Changing the binding loops of a nanobody against HPr

The target was the bacterial phosphocarrier protein HPr: MVETTVTVRHEVGLHARPAAIFVKTAQGFDSSITLTNLTRGSDPVDAKSIIAVFKIAIAKDHEVRIQADGPDEEAALQSLKGLIESNFGE

The starting binder was a 122-residue nanobody: EVQLQASGGGFVQPGGSLRLSCAASGATSGLNAMGWFRQAPGKEREFVSAITAGSRPTHYYADSVKGRFTISRDNSKNTVYLQMNSLRAEDTATYYCAWARAFLDEDDFQYWGQGTQVTVSS

This is the structural model for those sequences.
């Protein structure tokens, strides 16, 4: 299992198109992936579920934890971290 | 920051096969999709195929190439391949490799390599 923390900088946080991209990207990996809103103190949720991601209400400048556990955990973590750090290609 | 090196174009007879390669280098961390577009003279650039990152990649094909072209990826080298079988004259075009850091559909490709020429003729 691997994890990292990263701050979401997008103006809409992790909603709308950024959330769709994040969830679709997470679905491309075999590993179990969870996302936690550290700023709000949320429980971890399934990063592959768009509904679950919406429920933890990640806004601009919120710090989040990504955890990945599985055969491709390092690749999954780096892909999702890179997505957030690149501001979802914007 | 990301450099794309496309290769494998050439001259081939109808019904023949050709394999294109595209290697990405530089700041490739977080590469979430790579793909191919093509442009024939006098026509708009059109989507050909794409493949997403991860161990469970999604493969996308334009309708005009389904069943004839196969996209694949070498995860260890950040390289994608386009196997083109049963080539036809209408496949003649310059083929461009592209990549996206954030990908939902073909409009998300942001970075383009140099083209490689594919010519299908008797």
């Amino acid at each position: 299992m691997v994890e990292t923390t990263v701050t979401v900088r997008h103006e809409v946080g992790l909603h709308a198109r950024p959330a769709a991209i994040f969830v679709k990207t997470a679905q491309g990996f075999d590993s179990s992936i969870t996302l936690t809103n550290l700023t709000r103190g949320s429980d971890p949720v399934d990063a592959k579920s768009i509904i679950a991601v919406f429920k933890i209400a990640i806004a601009k400048d919120h710090e989040v934890r990504i955890q990945a556990d599985g055969p491709d955990e390092e690749a999954a973590l780096q892909s999702l971290k890179g997505l957030i750090e690149s501001n979802f290609g914007e | 920051e990301v450099q794309l090196q496309a290769s494998g174009g050439g001259f081939v007879q109808p019904g023949g096969s050709l394999r294109l390669s595209c290697a990405a280098s530089g700041a490739t961390s977080g590469l979430n999709a790579m793909g191919w577009f093509r442009q024939a003279p006098g026509k708009e650039r059109e989507f050909v195929s794409a493949i997403t990152a991860g161990s469970r990649p999604t493969h996308y094909y334009a309708d005009s190439v389904k069943g004839r072209f196969t996209i694949s990826r070498d995860n260890s080298k950040n390289t994608v391949y386009l196997q083109m079988n049963s080539l036809r004259a209408e496949d003649t075009a310059t083929y461009y490799c592209a990549w996206a850091r954030a990908f939902l559909d073909e409009d998300d490709f942001q970075y383009w390599g140099q083209g490689t020429q594919v010519t299908v003729s008797s």

The site on HPr comprised a helical stretch from R17 to G28, another from A75 to S86, and the loop residues F29, D30, D72, F88 and G89. It offered hydrophobic side chains such as I21 and L83 among charged ones such as R17, K24 and D30. Nothing here was measured, as every structure was computed and every binding outcome inferred from those models.

Positions are numbered sequentially along each chain, without an antibody numbering scheme, and CDR1 to CDR3 are the nanobody's binding loops. All mutations were in the nanobody, and target residues are marked HPr. Each round was built on and compared with the baseline, the best design up to that point.

Round 1. The mutations were L to V at position 31 in CDR1, and R to Y at position 101 and F to W at position 103 in CDR3. L31 had no lasting contact, R101 grazed HPr L83 and S86, and F103 grazed HPr I21 and K24. Predicted binding was weaker, and the starting design remained the baseline. The variant could not be placed reliably on the target, so no contacts were available to explain the loss.

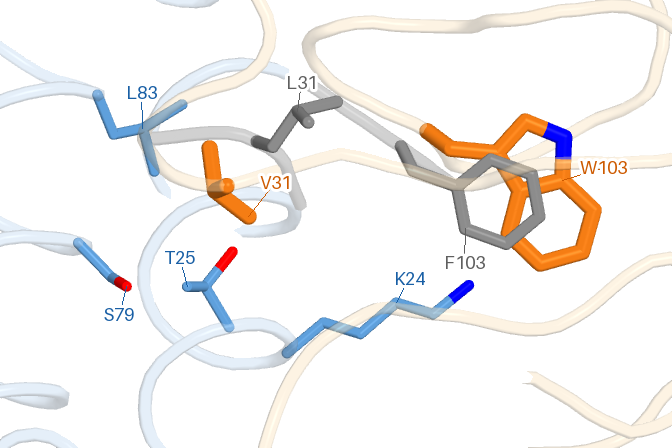
F to W at position 103 and L to V at position 31 near HPr K24, T25, S79 and L83, with old side chains gray, new ones orange and target residues blue. The close-ups each come from a single predicted structure, whose polar contacts are dashed; the text goes by what most predictions agree on, which may be fewer bonds.

Round 2. G to I at position 30 was paired with S to N at position 55 in CDR2. G30 lay at the edge of HPr Q78 and S79, while S55 hydrogen-bonded to HPr D30 and D72 and, backbone to backbone, to HPr G28. Predicted affinity increased, and both mutations entered the baseline. I30 only brushed HPr A75 and S79. N55 gave up the bond to HPr D30, kept the others and packed against HPr D72. Its longer amide side chain may have suited that aspartate, although the two mutations were not separated.

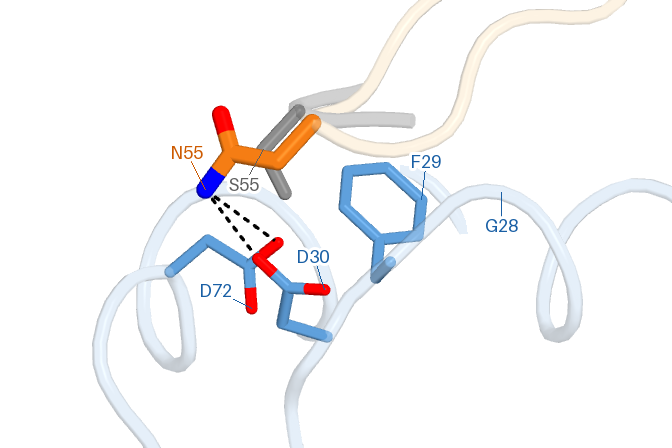
S to N at position 55, with HPr G28, F29, D30 and D72.

Round 3. R to Y at position 101 and F to W at position 103 were tried as a pair, replacing light contacts with HPr L83 and S86 and with HPr I21 and K24, respectively. Predicted binding was much weaker, and the pair was discarded. No dependable pose emerged. Perhaps CDR3 could not accommodate both new rings in this background.

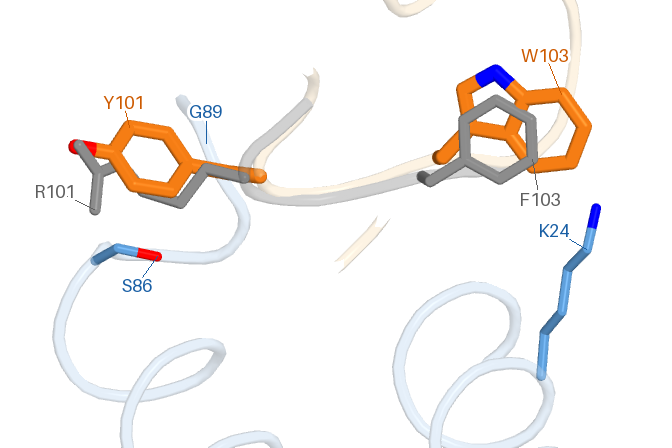
R to Y at position 101 and F to W at position 103, with HPr K24, S86 and G89.

Round 4. L to V at position 31 accompanied R to Y at position 101. The leucine had no regular partner, and the arginine skimmed HPr L83 and S86. The combination was predicted to weaken binding and was dropped. Y101 packed against HPr S86 while V31 stayed clear of the target, which left the decline unexplained.

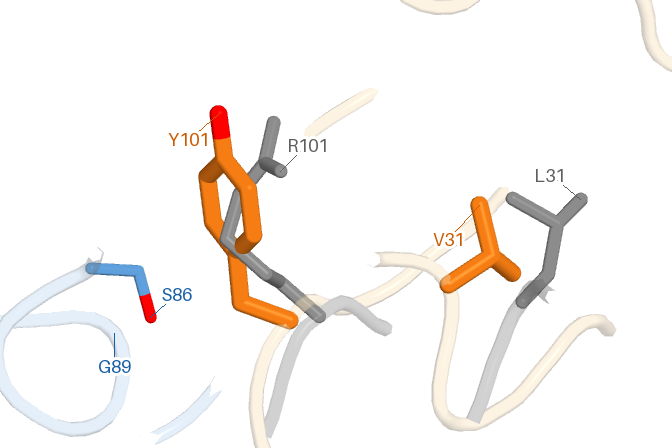
R to Y at position 101 and L to V at position 31, with HPr S86 and G89.

Round 5. The same two mutations were joined by A to P at position 53, where the CDR2 alanine just reached HPr G28. Predicted affinity decreased sharply, and the baseline stood. The pose was uncertain. Since only the proline distinguished this variant from round 4, its rigid backbone probably fitted poorly with the loops as they then were.

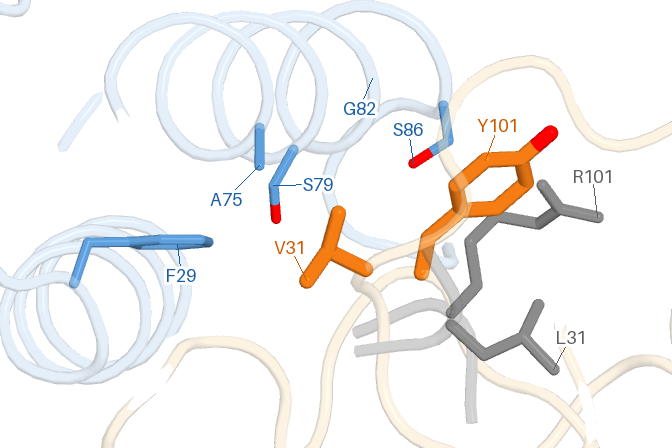
R to Y at position 101 and L to V at position 31, with HPr F29, A75, S79, G82 and S86.

Round 6. S to V at position 29, a CDR1 residue without a stable contact, was combined with R to Y at position 101, still at the fringe of HPr L83 and S86. Predicted binding was stronger, and both were carried forward. Y101 rested on HPr S86 and G89. V29 had no steady partner, but nearby L31 now packed against HPr A75 and Q78 and bonded through its backbone to HPr S79. Meanwhile N32 lost its hydrogen bond to HPr S79, and packing of N55 on HPr D72 and A102 on HPr F88 lapsed. Valine, branched close to the backbone, may have reshaped CDR1 to meet the helix.

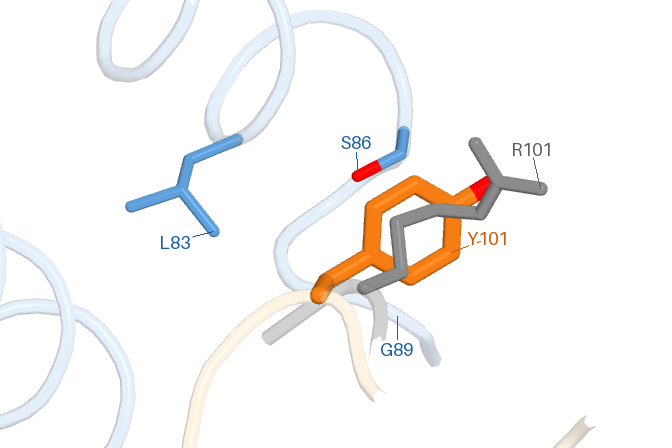
R to Y at position 101, with HPr L83, S86 and G89.

Round 7. The mutations were L to V at position 31, M to N at position 34 and A to P at position 53. L31 now lay against HPr A75, Q78 and S79, M34 had no steady contact, and A53 rested on HPr F29. The set was predicted to strengthen binding and joined the baseline. V31 preserved the leucine's contacts, N34 stayed off the target, and the proline ring covered HPr T25 as well as F29. T58 replaced Y60 as the hydrogen-bond partner of HPr K24. The contrast with round 5 suggested that V31 and P53 depended on their surroundings, which now included V29 and N34.

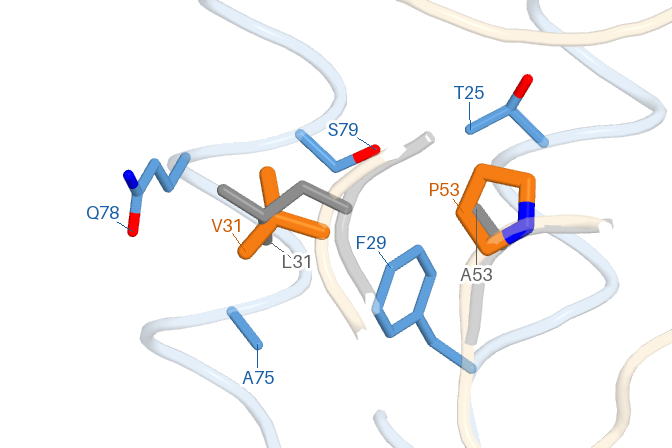
L to V at position 31 and A to P at position 53, with HPr T25, F29, A75, Q78 and S79.

Round 8. G to E at position 54, R to S at position 56 and D to W at position 108 were made together. G54 skirted HPr G28 and F29. R56 bonded to the HPr G28 backbone and formed a salt bridge with HPr D30, and D108 formed one with HPr R17. Predicted binding was far weaker, and none was kept. No credible pose remained. Neither serine nor tryptophan can form a salt bridge, and the glutamate added negative charge near an acidic loop, so any of the three could have contributed.

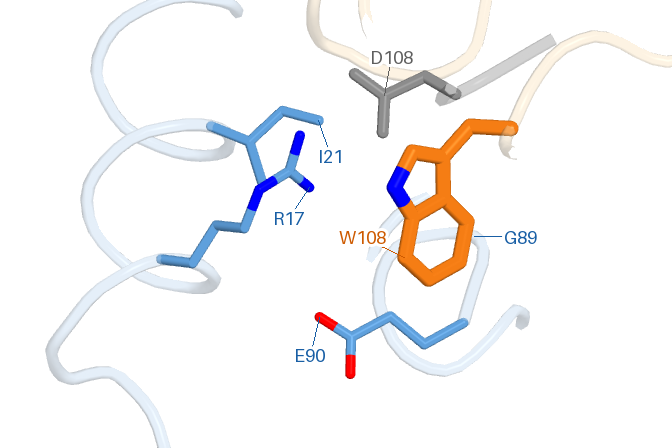
D to W at position 108, laid onto the baseline pose, with HPr R17, I21, G89 and E90.

Round 9. This variant carried N to F at position 32, T to S at position 58 and F to W at position 103. N32 no longer had a steady contact, T58 hydrogen-bonded to HPr K24, and F103 brushed HPr I21. Predicted affinity was essentially unchanged, so the baseline was retained. F32 stayed off the target, S58 lost the hydrogen bond, and W103 touched HPr I21 only lightly. Packing gained elsewhere, including I30 on HPr A75, may have offset the losses.

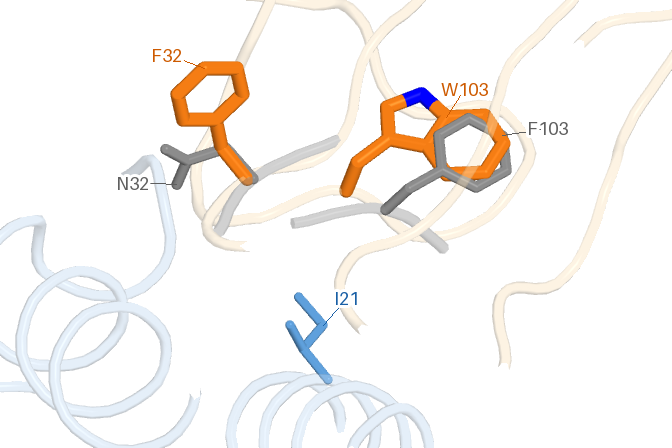
F to W at position 103 and N to F at position 32, with HPr I21.

Round 10. T to S at position 58, the partner of HPr K24, was paired with A to G at position 100, a CDR3 residue with no regular contact. Predicted affinity decreased, and the variant was set aside. S58 kept the hydrogen bond this time, while Y101 moved from HPr S86 to G82 and L83, and A102 and L104 lost some packing. Each mutation removed a methyl group, possibly loosening its loop, but the contacts gave no clear cause.

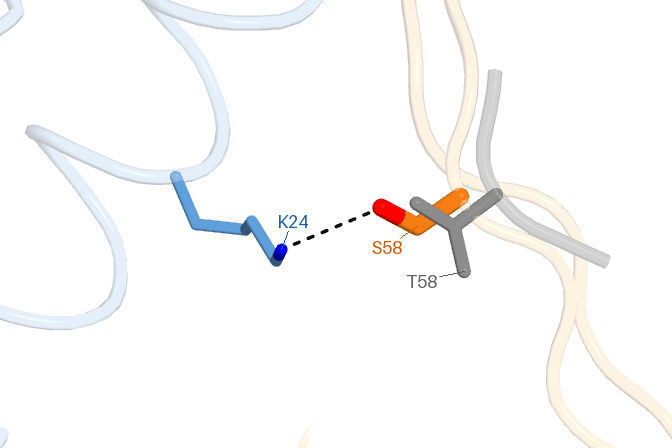
T to S at position 58, with HPr K24.

Round 11. T to S at position 58 was next combined with F to W at position 103, altering the residues that bonded to HPr K24 and brushed HPr I21. The pair was predicted to weaken binding greatly and was rejected. S58 and L104 both came away from HPr K24, and W103 made only glancing contacts. Round 9 differed solely in having F32, so that phenylalanine apparently compensated, presumably by supporting the loops rather than touching HPr.

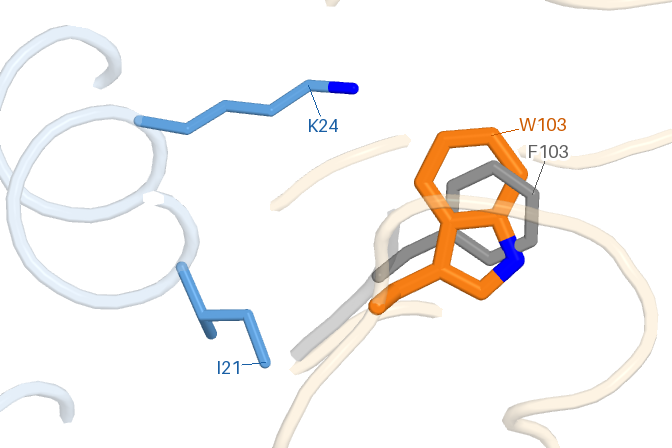
F to W at position 103, with HPr I21 and K24.

Round 12. The mutations were V to A at position 31, F to Y at position 103 and D to E at position 105. V31 packed against HPr A75, Q78 and S79, F103 grazed HPr I21, and D105 formed a salt bridge with HPr R17 in this baseline. Predicted binding was much weaker, and all three were dropped. A31 no longer reached HPr A75, Y103 remained peripheral, and E105 lost the salt bridge despite keeping the charge. T58 also released HPr K24. Side-chain length probably mattered along with chemical type.

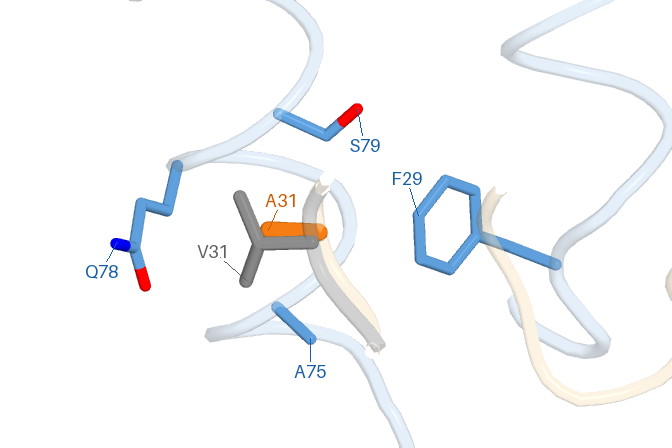
V to A at position 31, with HPr F29, A75, Q78 and S79.

Round 13. A to P at position 102 came with D to G at position 105. A102 sat against HPr I21 and L83, and D105 paired with HPr R17. Predicted affinity fell steeply, leaving the baseline in place. The complex could not be modelled with confidence. Stiffening CDR3 at one point while freeing it and removing a charge at another may have distorted the loop.

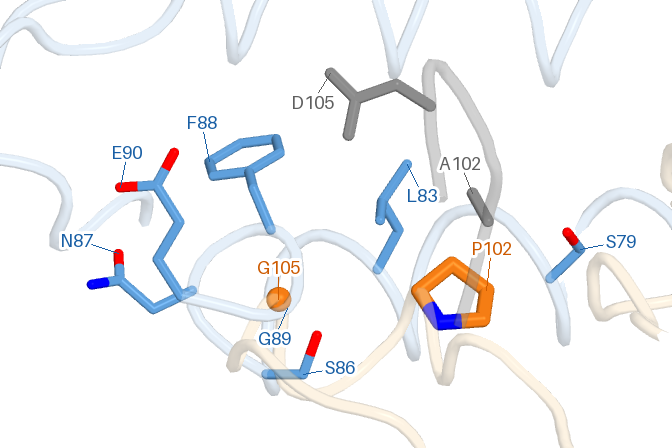
A to P at position 102 and D to G at position 105, laid onto the baseline pose, with HPr S79, L83, S86 and F88.

Round 14. N to F at position 32, A to G at position 100 and F to W at position 103 were combined. Neither N32 nor A100 had a steady contact, and F103 just reached HPr I21. Predicted binding was stronger, and all three entered the baseline. W103 now packed against HPr I21 and K24, a hydrophobic side chain and a long lysine stem well suited to a broad ring. I30 settled on HPr A75, and Y101 left HPr S86 and gained HPr S79 and G82. F32 and G100 stayed off the target. Compared with round 9, keeping T58 and adding G100 may have let the tryptophan seat itself.

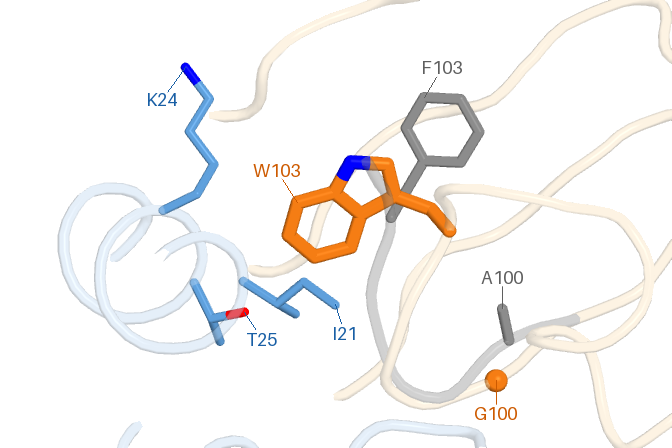
F to W at position 103 and A to G at position 100, with HPr I21, K24 and T25.

Round 15. P to L at position 53 was paired with Y to R at position 101, the original residue there. P53 covered HPr T25 and F29, and Y101 lay along HPr S79, G82 and L83. The pair was predicted to weaken binding severely and was discarded. There was no reliable pose. By this stage the interface may have depended on the compact proline, on a flat ring over the HPr helix, or on both.

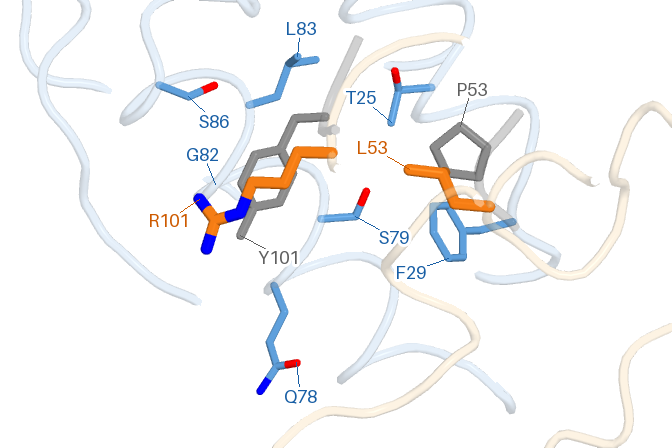
Y to R at position 101 and P to L at position 53, with HPr T25, F29, S79, G82 and L83.

Round 16. G to Y at position 54 accompanied N to I at position 55. G54 skirted HPr G28 and F29, while N55 bonded to the HPr G28 backbone and to HPr D72. Predicted binding was far weaker, and the baseline held. The variant found no convincing placement. Tyrosine may have crowded the closely apposed backbones, and an isoleucine side chain cannot hydrogen-bond to an aspartate.

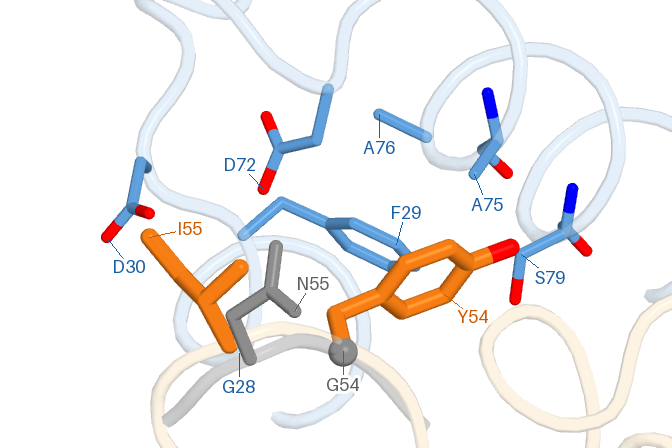
G to Y at position 54 and N to I at position 55, laid onto the baseline pose, with HPr G28, F29, D30 and D72.

Round 17. V to Y at position 31 was combined with T to A at position 58. V31 packed against HPr A75, Q78 and S79, and T58 both packed against and hydrogen-bonded to HPr K24. Predicted affinity decreased, and neither was kept. Y31 retained the backbone bond to HPr S79 but stopped packing on it, and A58 hardly reached the lysine. The missing hydroxyl or the bulkier ring could have been responsible.

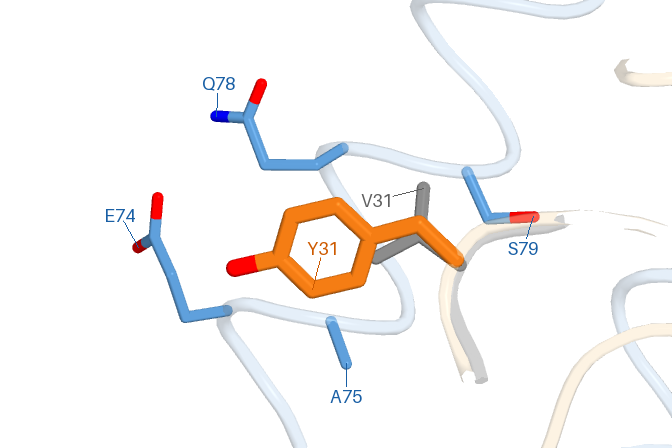
V to Y at position 31, with HPr E74, A75, Q78 and S79.

Round 18. G to F at position 54 was made with R to K at position 56. The glycine lay beside HPr G28 and F29, and the arginine engaged HPr G28 and the charge of HPr D30. Predicted affinity decreased greatly, and the pair was abandoned. No trustworthy pose was obtained. Lysine preserved the positive charge, which cast suspicion on bulk at position 54, although the arginine's shape might also have mattered.

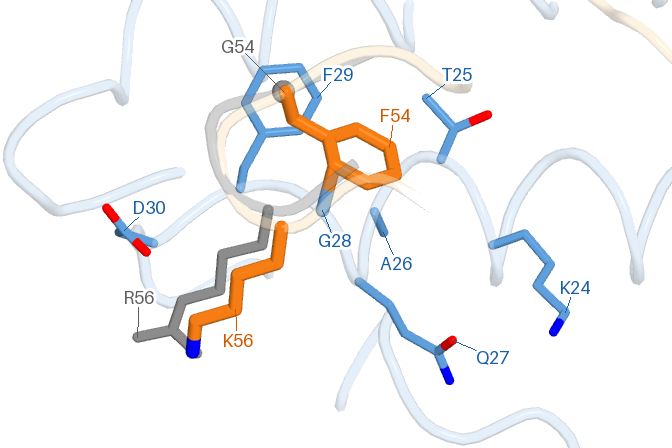
R to K at position 56 and G to F at position 54, with HPr Q27, G28, F29 and D30.

Round 19. The mutations were P to G at position 53, G to Y at position 54 and N to G at position 55. The old residues packed on HPr T25 and F29, skirted HPr G28 and F29, and bonded to HPr G28 and D72, respectively. Predicted binding was much weaker, and the baseline was unchanged. The pose was again unresolved. The glycines removed useful side chains and probably loosened CDR2, while the tyrosine again put bulk in a narrow space.

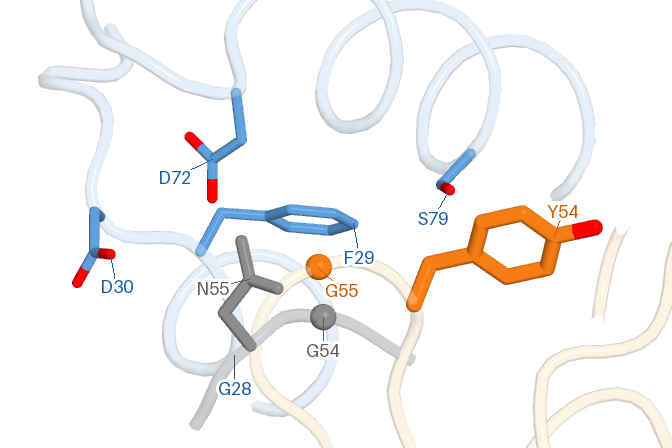
G to Y at position 54 and N to G at position 55, with HPr G28, F29, D30, D72 and S79.

The best design was that of round 14, which had a confidently modelled interface and far stronger predicted binding than the start. It carried V29, I30, V31, F32, N34, P53, N55, G100, Y101 and W103.

Its sequence was: EVQLQASGGGFVQPGGSLRLSCAASGATVIVFANGWFRQAPGKEREFVSAITPGNRPTHYYADSVKGRFTISRDNSKNTVYLQMNSLRAEDTATYYCAWGYAWLDEDDFQYWGQGTQVTVSS

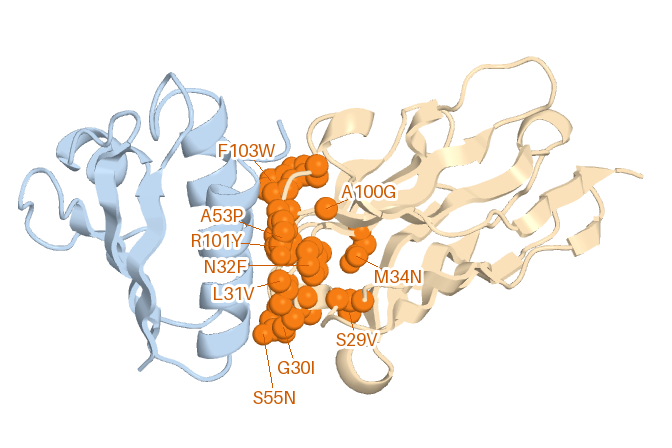
The final complex, with HPr pale blue, the nanobody pale orange and side chains that differ from the start as orange spheres.

The predictions favored contributions from all three loops. In CDR1, they favored medium-sized aliphatic side chains, with I30 on HPr A75 and V31 against HPr A75, Q78 and S79. In CDR2, they favored a compact P53 over HPr T25 and F29, glycine at position 54, and backbone bonds from positions 55 and 56 to HPr G28. Polar partners completed that edge: N55 for HPr D72, R56 for HPr D30 and T58 for HPr K24. In CDR3, they favored aromatic rings, with Y101 along HPr S79, G82 and L83 and W103 on HPr I21 and K24. The small A102 and aliphatic L104 also covered HPr I21, and the acidic D108 paired with HPr R17.

The predictions argued against replacing G54 with larger residues, trimming T58, moving to alanine or tyrosine at position 31, and disturbing the charged residues at positions 56, 105 and 108, although each of these changes was tested only alongside others. They also favored judging mutations in context. V31, P53, Y101 and W103 all appeared in variants with weaker predicted binding before being retained, each time together with mutations at positions that made no steady contact with HPr.